Mutational analysis of a nanobody designed against barstar

The target was barstar (barnase inhibitor) from Nocardioides.

Target sequence: MSGLEALLDGLLAPGVHRLHPSYDVGGLRPVVEHAGWRWAHLDGWTRETKGEVLHGLGEVLGFPEHYGRNLDALADCLDDICDATVLVWEGWGAFAVTDEPTFAVVVEILRRRTGRKGAAAFSVLLTGAGLDLALPELD

Starting nanobody, numbered sequentially like the target: QVQLVESGGGLVQAGDSLRLSCAASGRTLSTYAEGWFRQAPGKERERVASIRISDGSTDYADSVKGRFTISRDNAKRTLYLQMNTLKPEDTAVYYCAALFRRQGWYWGQGTQVTVSS

Co-folded model of the target and the binder:
Amino acid sequence: MSGLEALLDGLLAPGVHRLHPSYDVGGLRPVVEHAGWRWAHLDGWTRETKGEVLHGLGEVLGFPEHYGRNLDALADCLDDICDATVLVWEGWGAFAVTDEPTFAVVVEILRRRTGRKGAAAFSVLLTGAGLDLALPELD
Amino acid sequence: QVQLVESGGGLVQAGDSLRLSCAASGRTLSTYAEGWFRQAPGKERERVASIRISDGSTDYADSVKGRFTISRDNAKRTLYLQMNTLKPEDTAVYYCAALFRRQGWYWGQGTQVTVSS
């Protein structure tokens, strides 16, 4: 059983994980959706700024039109997610190496949402080039 | 500073192969990744392939998997893109890029690849 299968089956708690490079991101959507989770994919390869990342997150997670594209608004909109959701953030390194302090805050906001009890399950998978982070890896 | 210079582009027919090269010159900076991006007319620049410097792992856009191969010659400071089975949809300006600590992606000037049917 792969780490992703364990996560989707509820055997591993939701969280922020690095995805092992052996996973083919292009093939993940059917696996995630077959397991009953909503698929969200952030293409981060050219997103280097806070604004670009917050805009992208709002788009892929389906945030409402009035979403303010700031860190407080991000946290608020994440709380409103009512479907089990996997967010795959591909190419996160562009943002992480360009604005490391803001990247750390965004990751912490995401992590706090993944740990929220009583809310719809929310998990984040980081894949592609980036910093060496002290995050657990899914095999 | 650092300069990235692409070469190897041109006009080819569908089904042909091309090999792009990217020579790095100038000041050596710490990089986290190197890659090839492309931009077709009227479209945003998209990632084609990347290689992570720390472990050599590679990543490809779905549209090019199985047809394109990224590789690096560390001694020559040269990044390559082998493009096989080219399609008209691969027509674009191809950019070499390097991901530098605190700077983000640094781009070459680009090389045109045109694939006729």

All structures and binding effects described here were computed, and none has been tested by experiment.

The L99S mutation in the nanobody's CDR3 caused a large predicted loss. L99 had packed against G93 and V97 in a target helix, whereas the serine variant could not be placed on the target with confidence. A small polar side chain probably left this nonpolar patch poorly covered. The starting design remained the incumbent, the best design so far.

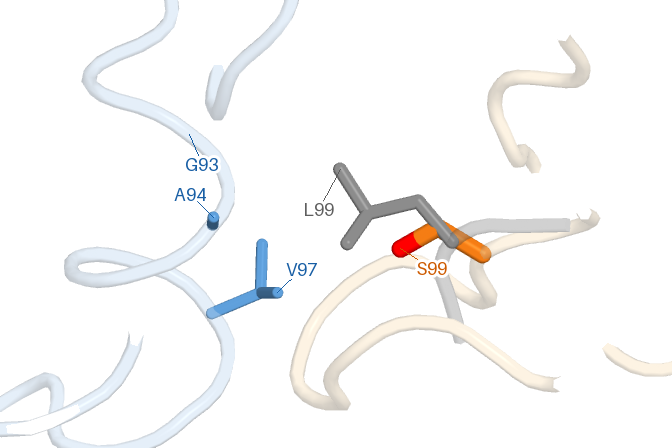
L99S overlaid on the earlier pose near target G93, A94 and V97, with the old side chain in gray, the new one in orange and target residues in blue. In every panel, a dashed line is a polar contact in that particular model; a bond that most other predictions lack is treated as absent in the text.

With G104K, also in CDR3, the predicted loss was again large, and the mutation was discarded. The glycine had only grazed target E48, V97 and T98, and no reliable binding mode emerged with lysine. Although lysine could in principle pair with the glutamate, the site may have lacked room for it, or the loop may have needed glycine's conformational freedom.

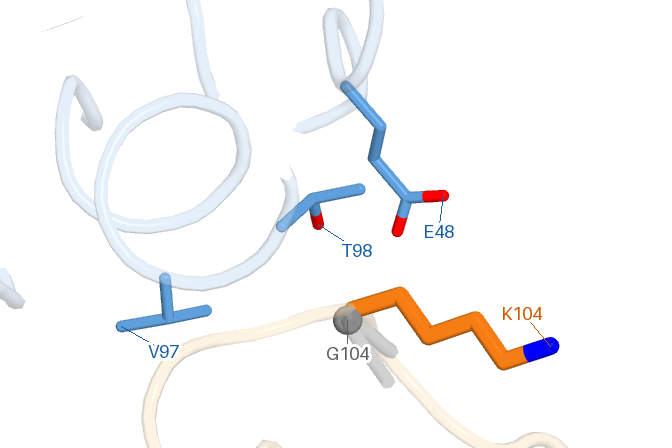
G104K overlaid on the earlier pose near target E48, V97 and T98.

Combining A33M in CDR1 with S57Y in CDR2 produced a predicted gain. A33 had scarcely reached target A129, but the longer, flexible methionine packed against both A129 and W45, plausibly filling nonpolar space between them. Y57, in contrast, met target P21 more lightly than the serine had. Binder Y32 moved from target L131 to G130, where it packed and hydrogen bonded to the backbone, and binder R101 settled against target V97. Binder W105 lost its packing on target W45, while binder D59 no longer sat near the like charge of target E90. The methionine offered the most direct explanation, but its effect was not isolated. This variant became the incumbent.

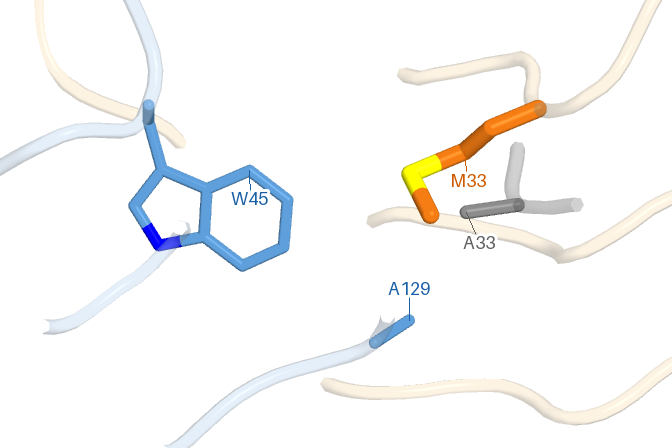
A33M with target W45 and A129.

A variant carrying D59V in CDR2 and W105H in CDR3 suffered a large predicted loss and was rejected. D59 had made only marginal contact with target W45 and G128. W105 had hydrogen bonded to the backbone of target W45 and, through its own backbone, to target E48. The variant's placement was too uncertain to assign new contacts. The smaller histidine ring may have failed to reproduce the tryptophan's fit, although the valine could also have contributed.

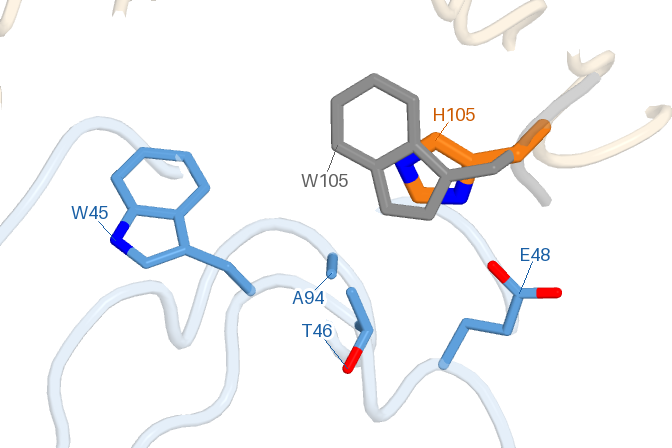
W105H overlaid on the earlier pose near target W45, T46, E48 and A94.

D59Q together with the CDR3 mutation F100I left predicted binding essentially unchanged. The longer, neutral glutamine packed on target G128 and hydrogen bonded to the backbone of target A129, while I100 brushed target V97 just as the phenylalanine had. The added contacts brought no net benefit, possibly because a hydrogen bond to an exposed loop largely replaces one to water. Neither mutation was kept.

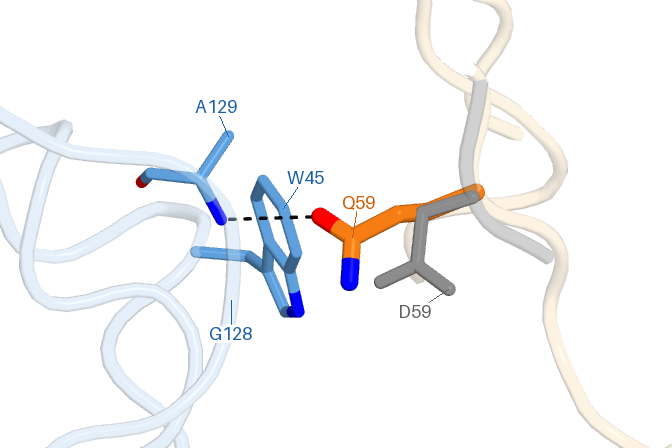
D59Q with target W45, G128 and A129.

A predicted gain followed from R101Y alone, in CDR3. Both arginine and tyrosine packed on target V97, and the only other change was that binder S50 ceased to pack on target W45, so the contacts did not account for the result. An aromatic ring may simply have suited the valine's nonpolar surface better than a flexible, charged side chain. Y101 was carried forward in the new incumbent.

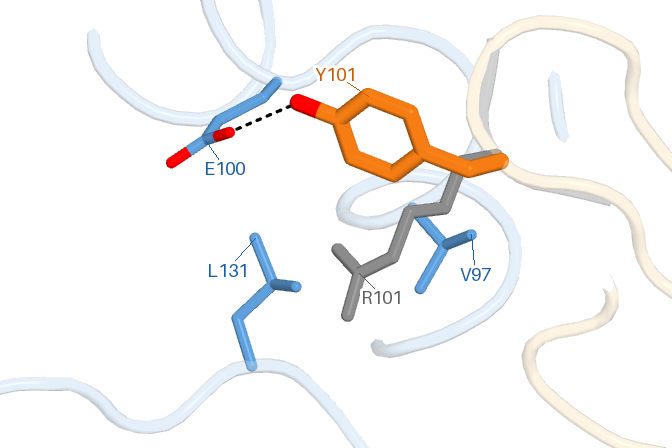
R101Y with target V97, E100 and L131.

The CDR1 pair L29D and Y32F yielded a predicted gain. Binder position 29 had no persistent target contact as either leucine or aspartate. At position 32, removing the hydroxyl sacrificed the hydrogen bond to the backbone of target G130, but the ring kept its packing on target V97 and G130 and added A129. Binder F37 also gained packing on target W45, as did binder L99 on target A94. Closer nonpolar seating may have outweighed the lost hydrogen bond, though an indirect effect of D29 could not be excluded. Both mutations entered the incumbent.

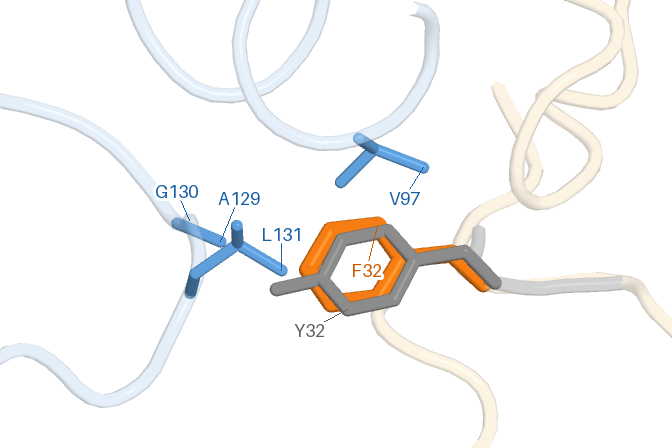
Y32F with target V97, A129, G130 and L131.

Reverting the ring with F32Y while introducing R102I in CDR3 led to a predicted loss. Y32 recovered its hydrogen bond to target G130 and gave up the packing on target A129. I102 preserved the arginine's backbone-to-backbone hydrogen bond with target V97. The result was consistent with a preference for phenylalanine at position 32, but the branched, uncharged isoleucine might have carried its own cost. The incumbent was retained.

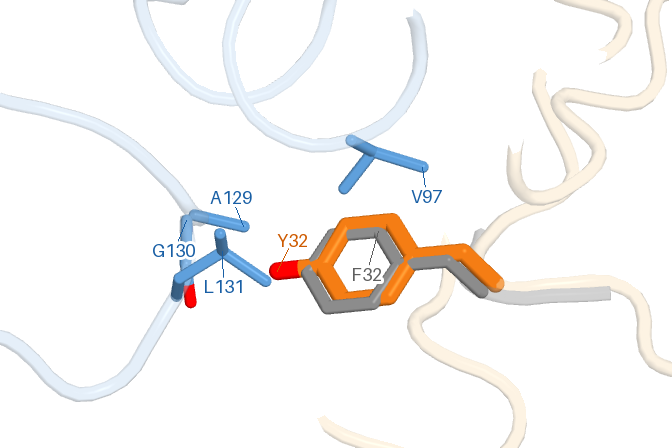
F32Y with target V97, A129, G130 and L131.

When S50F in CDR2 was paired with L99N, the predicted loss was large, and both were dropped. S50 had lain at the edge of contact with target W45, and L99 had packed on target A94 and V97. The variant had no dependable modeled position. As with serine earlier, a polar residue at position 99 probably matched the helix surface poorly. The bulky F50 may also have crowded the target tryptophan.

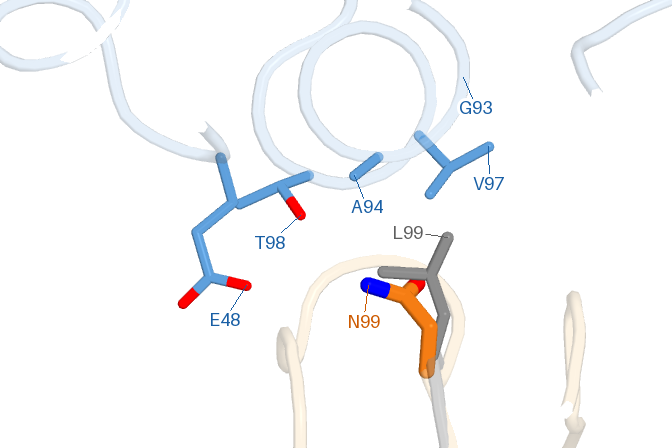
L99N with target E48, G93, A94, V97 and T98.

F100I with Y101F made no appreciable difference to predicted binding. Position 100 remained only lightly in touch with target V97, and F101 packed on that valine as the tyrosine had, suggesting that the ring mattered more than its hydroxyl. A hydrogen bond from binder framework residue D62 to the backbone of target G26 disappeared without evident net cost. The incumbent stood.

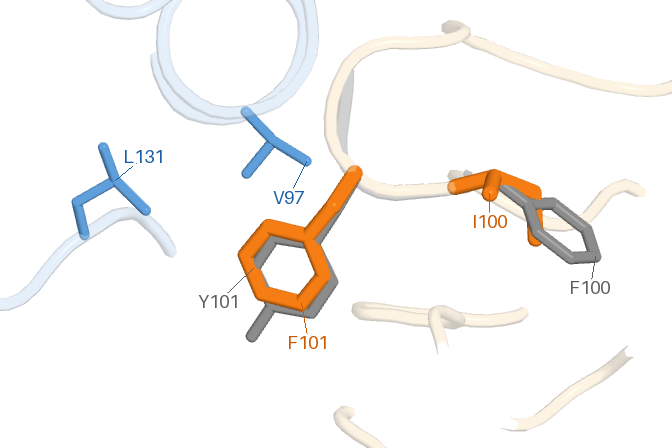
Y101F and F100I with target V97 and L131.

The combination of S50H and G104M incurred a large predicted loss. Both larger side chains made closer contacts than their predecessors: H50 packed on target W45 and A129, and M104 on target E48, although it no longer grazed target T98. The backbone of binder Q103 also gained a hydrogen bond to T98. These contacts did not explain the loss. Strain in CDR3 after replacing glycine would agree with the G104K result, but burying a polar histidine could also have been costly. The variant was set aside.

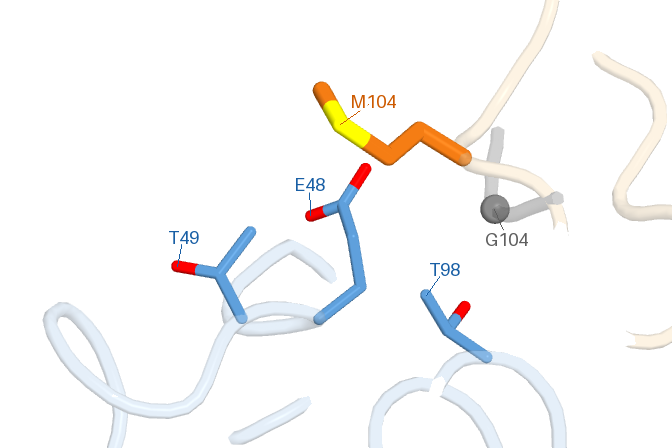
G104M with target E48, T49 and T98.

On its own, F32Q brought a large predicted loss and was not adopted. Glutamine still packed on target V97 but lost the ring's contacts with target A129 and G130. Binder W105 also stopped packing on target E48, while binder Y57 gained packing on target P21. A flexible polar side chain appeared unable to replace the broad ring that spanned the target's helix and loop.

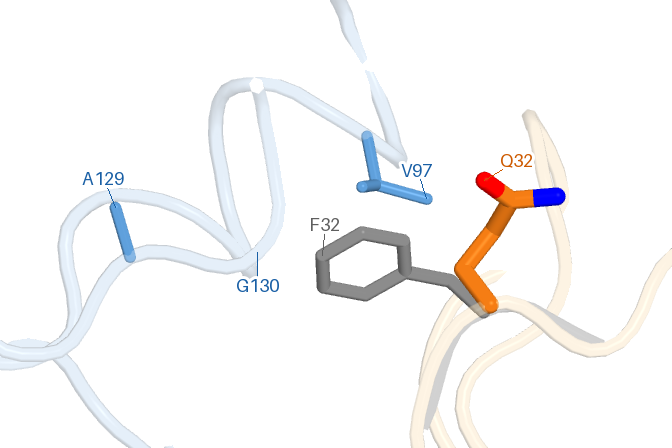
F32Q with target V97, A129 and G130.

R102K was effectively neutral in the predictions. Lysine kept both the positive charge and the hydrogen bond to target V97. Because that bond joined the two backbones, it presumably had no need of arginine's guanidinium group. The incumbent kept R102.

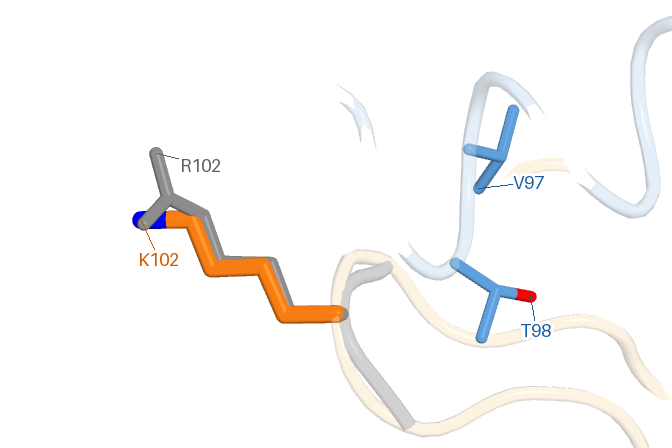
R102K with target V97 and T98.

Making S50A and R102K together gave neither a clear predicted gain nor a loss. Alanine packed on target W45, which serine had only skimmed, and K102 maintained the backbone bond to target V97. Binder R52 gained a hydrogen bond to the backbone of target G130, and binder Y57 packed on target P21 and A129, while binder F32 lost its packing on A129. These shifts may have offset one another. A small nonpolar residue thus seemed acceptable at position 50, but the incumbent was not replaced.

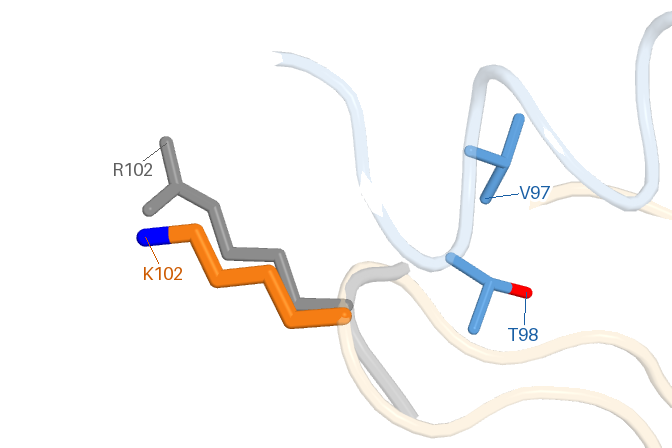
R102K with target V97 and T98, in the variant that also carried S50A.

Predicted binding stayed about level with R52A in CDR2. Arginine and alanine each made only slight contact with target A129, and the hydrogen bond from binder D62 to target G26 was again lost. R52 had formed a salt bridge with target D132 in the starting design, but that pairing was already absent from the incumbent, which probably explained why the side chain was dispensable. The mutation was not carried forward.

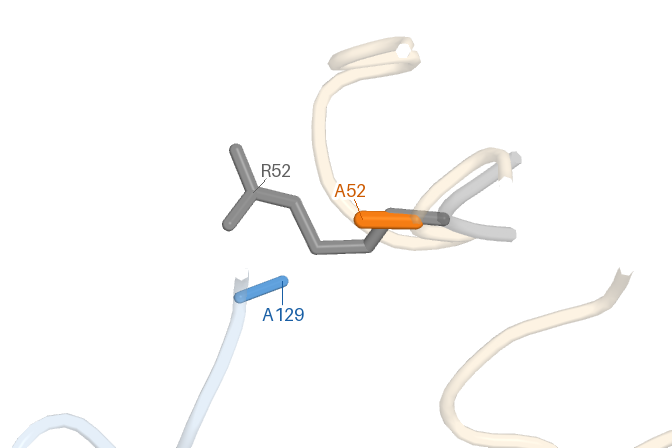
R52A with target A129.

Replacing aromatic residues through F32L and W105L resulted in a large predicted loss. F32 had covered target V97, A129 and G130, while W105 had hydrogen bonded to the backbone of target W45 and both packed on and bonded to target E48. Modeling did not settle on a convincing complex for the variant. Leucine is hydrophobic but lacks a flat ring and the indole's hydrogen bond donor, so either mutation could have been responsible. The incumbent was unchanged.

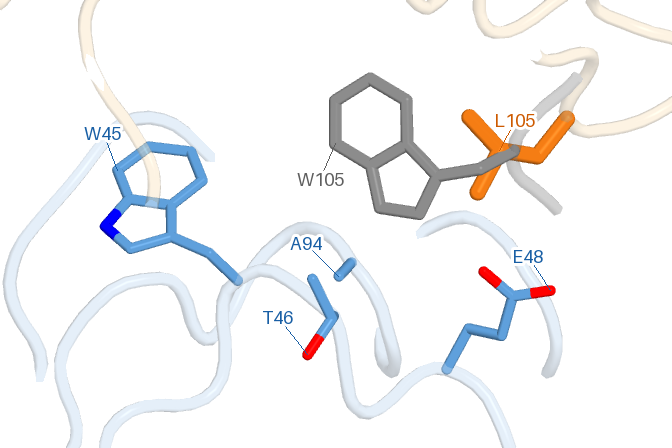
W105L overlaid on the earlier pose near target W45, T46, E48 and A94.

The best design overall carried L29D, Y32F, A33M, S57Y and R101Y. It showed a large predicted gain over the starting nanobody, and its interface was modeled with confidence.

Final sequence: QVQLVESGGGLVQAGDSLRLSCAASGRTDSTFMEGWFRQAPGKERERVASIRISDGYTDYADSVKGRFTISRDNAKRTLYLQMNTLKPEDTAVYYCAALFYRQGWYWGQGTQVTVSS

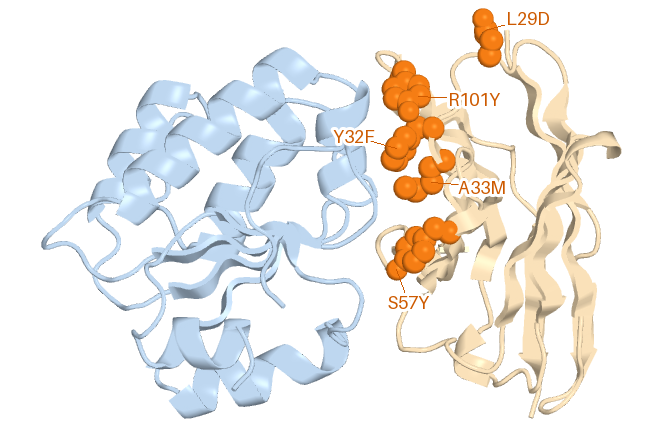
The final complex, with the target in pale blue, the binder in pale orange and side chains that differ from the start as orange spheres.

Taken together, the predictions favored nonpolar coverage of the target helix around A94 and V97 and of the loop at A129 and G130. In the binder, this meant leucine at position 99, an aromatic ring at 101 and a ring at 32, with phenylalanine apparently preferable to tyrosine there. Target W45 was covered by binder M33 and framework residues F37 and R47, while binder F37 and W107 packed on target T46. Binder W105 and the backbone of R102 supplied hydrogen bonds, and the unmutated framework residues R47 and K65 formed salt bridges with target E90 and D24, respectively.

The predictions tolerated the conservative changes at binder positions 100 to 102, alanine at 50 or 52, and glutamine at 59. They disfavored small polar residues at 99, glutamine at 32 and long side chains in place of G104. Replacing W105 or putting a bulky residue at 50 also looked unfavorable, although those changes were only examined alongside other mutations. Overall, the models favored well-fitted nonpolar and aromatic side chains and an undisturbed CDR3 glycine over the mere addition of contacts.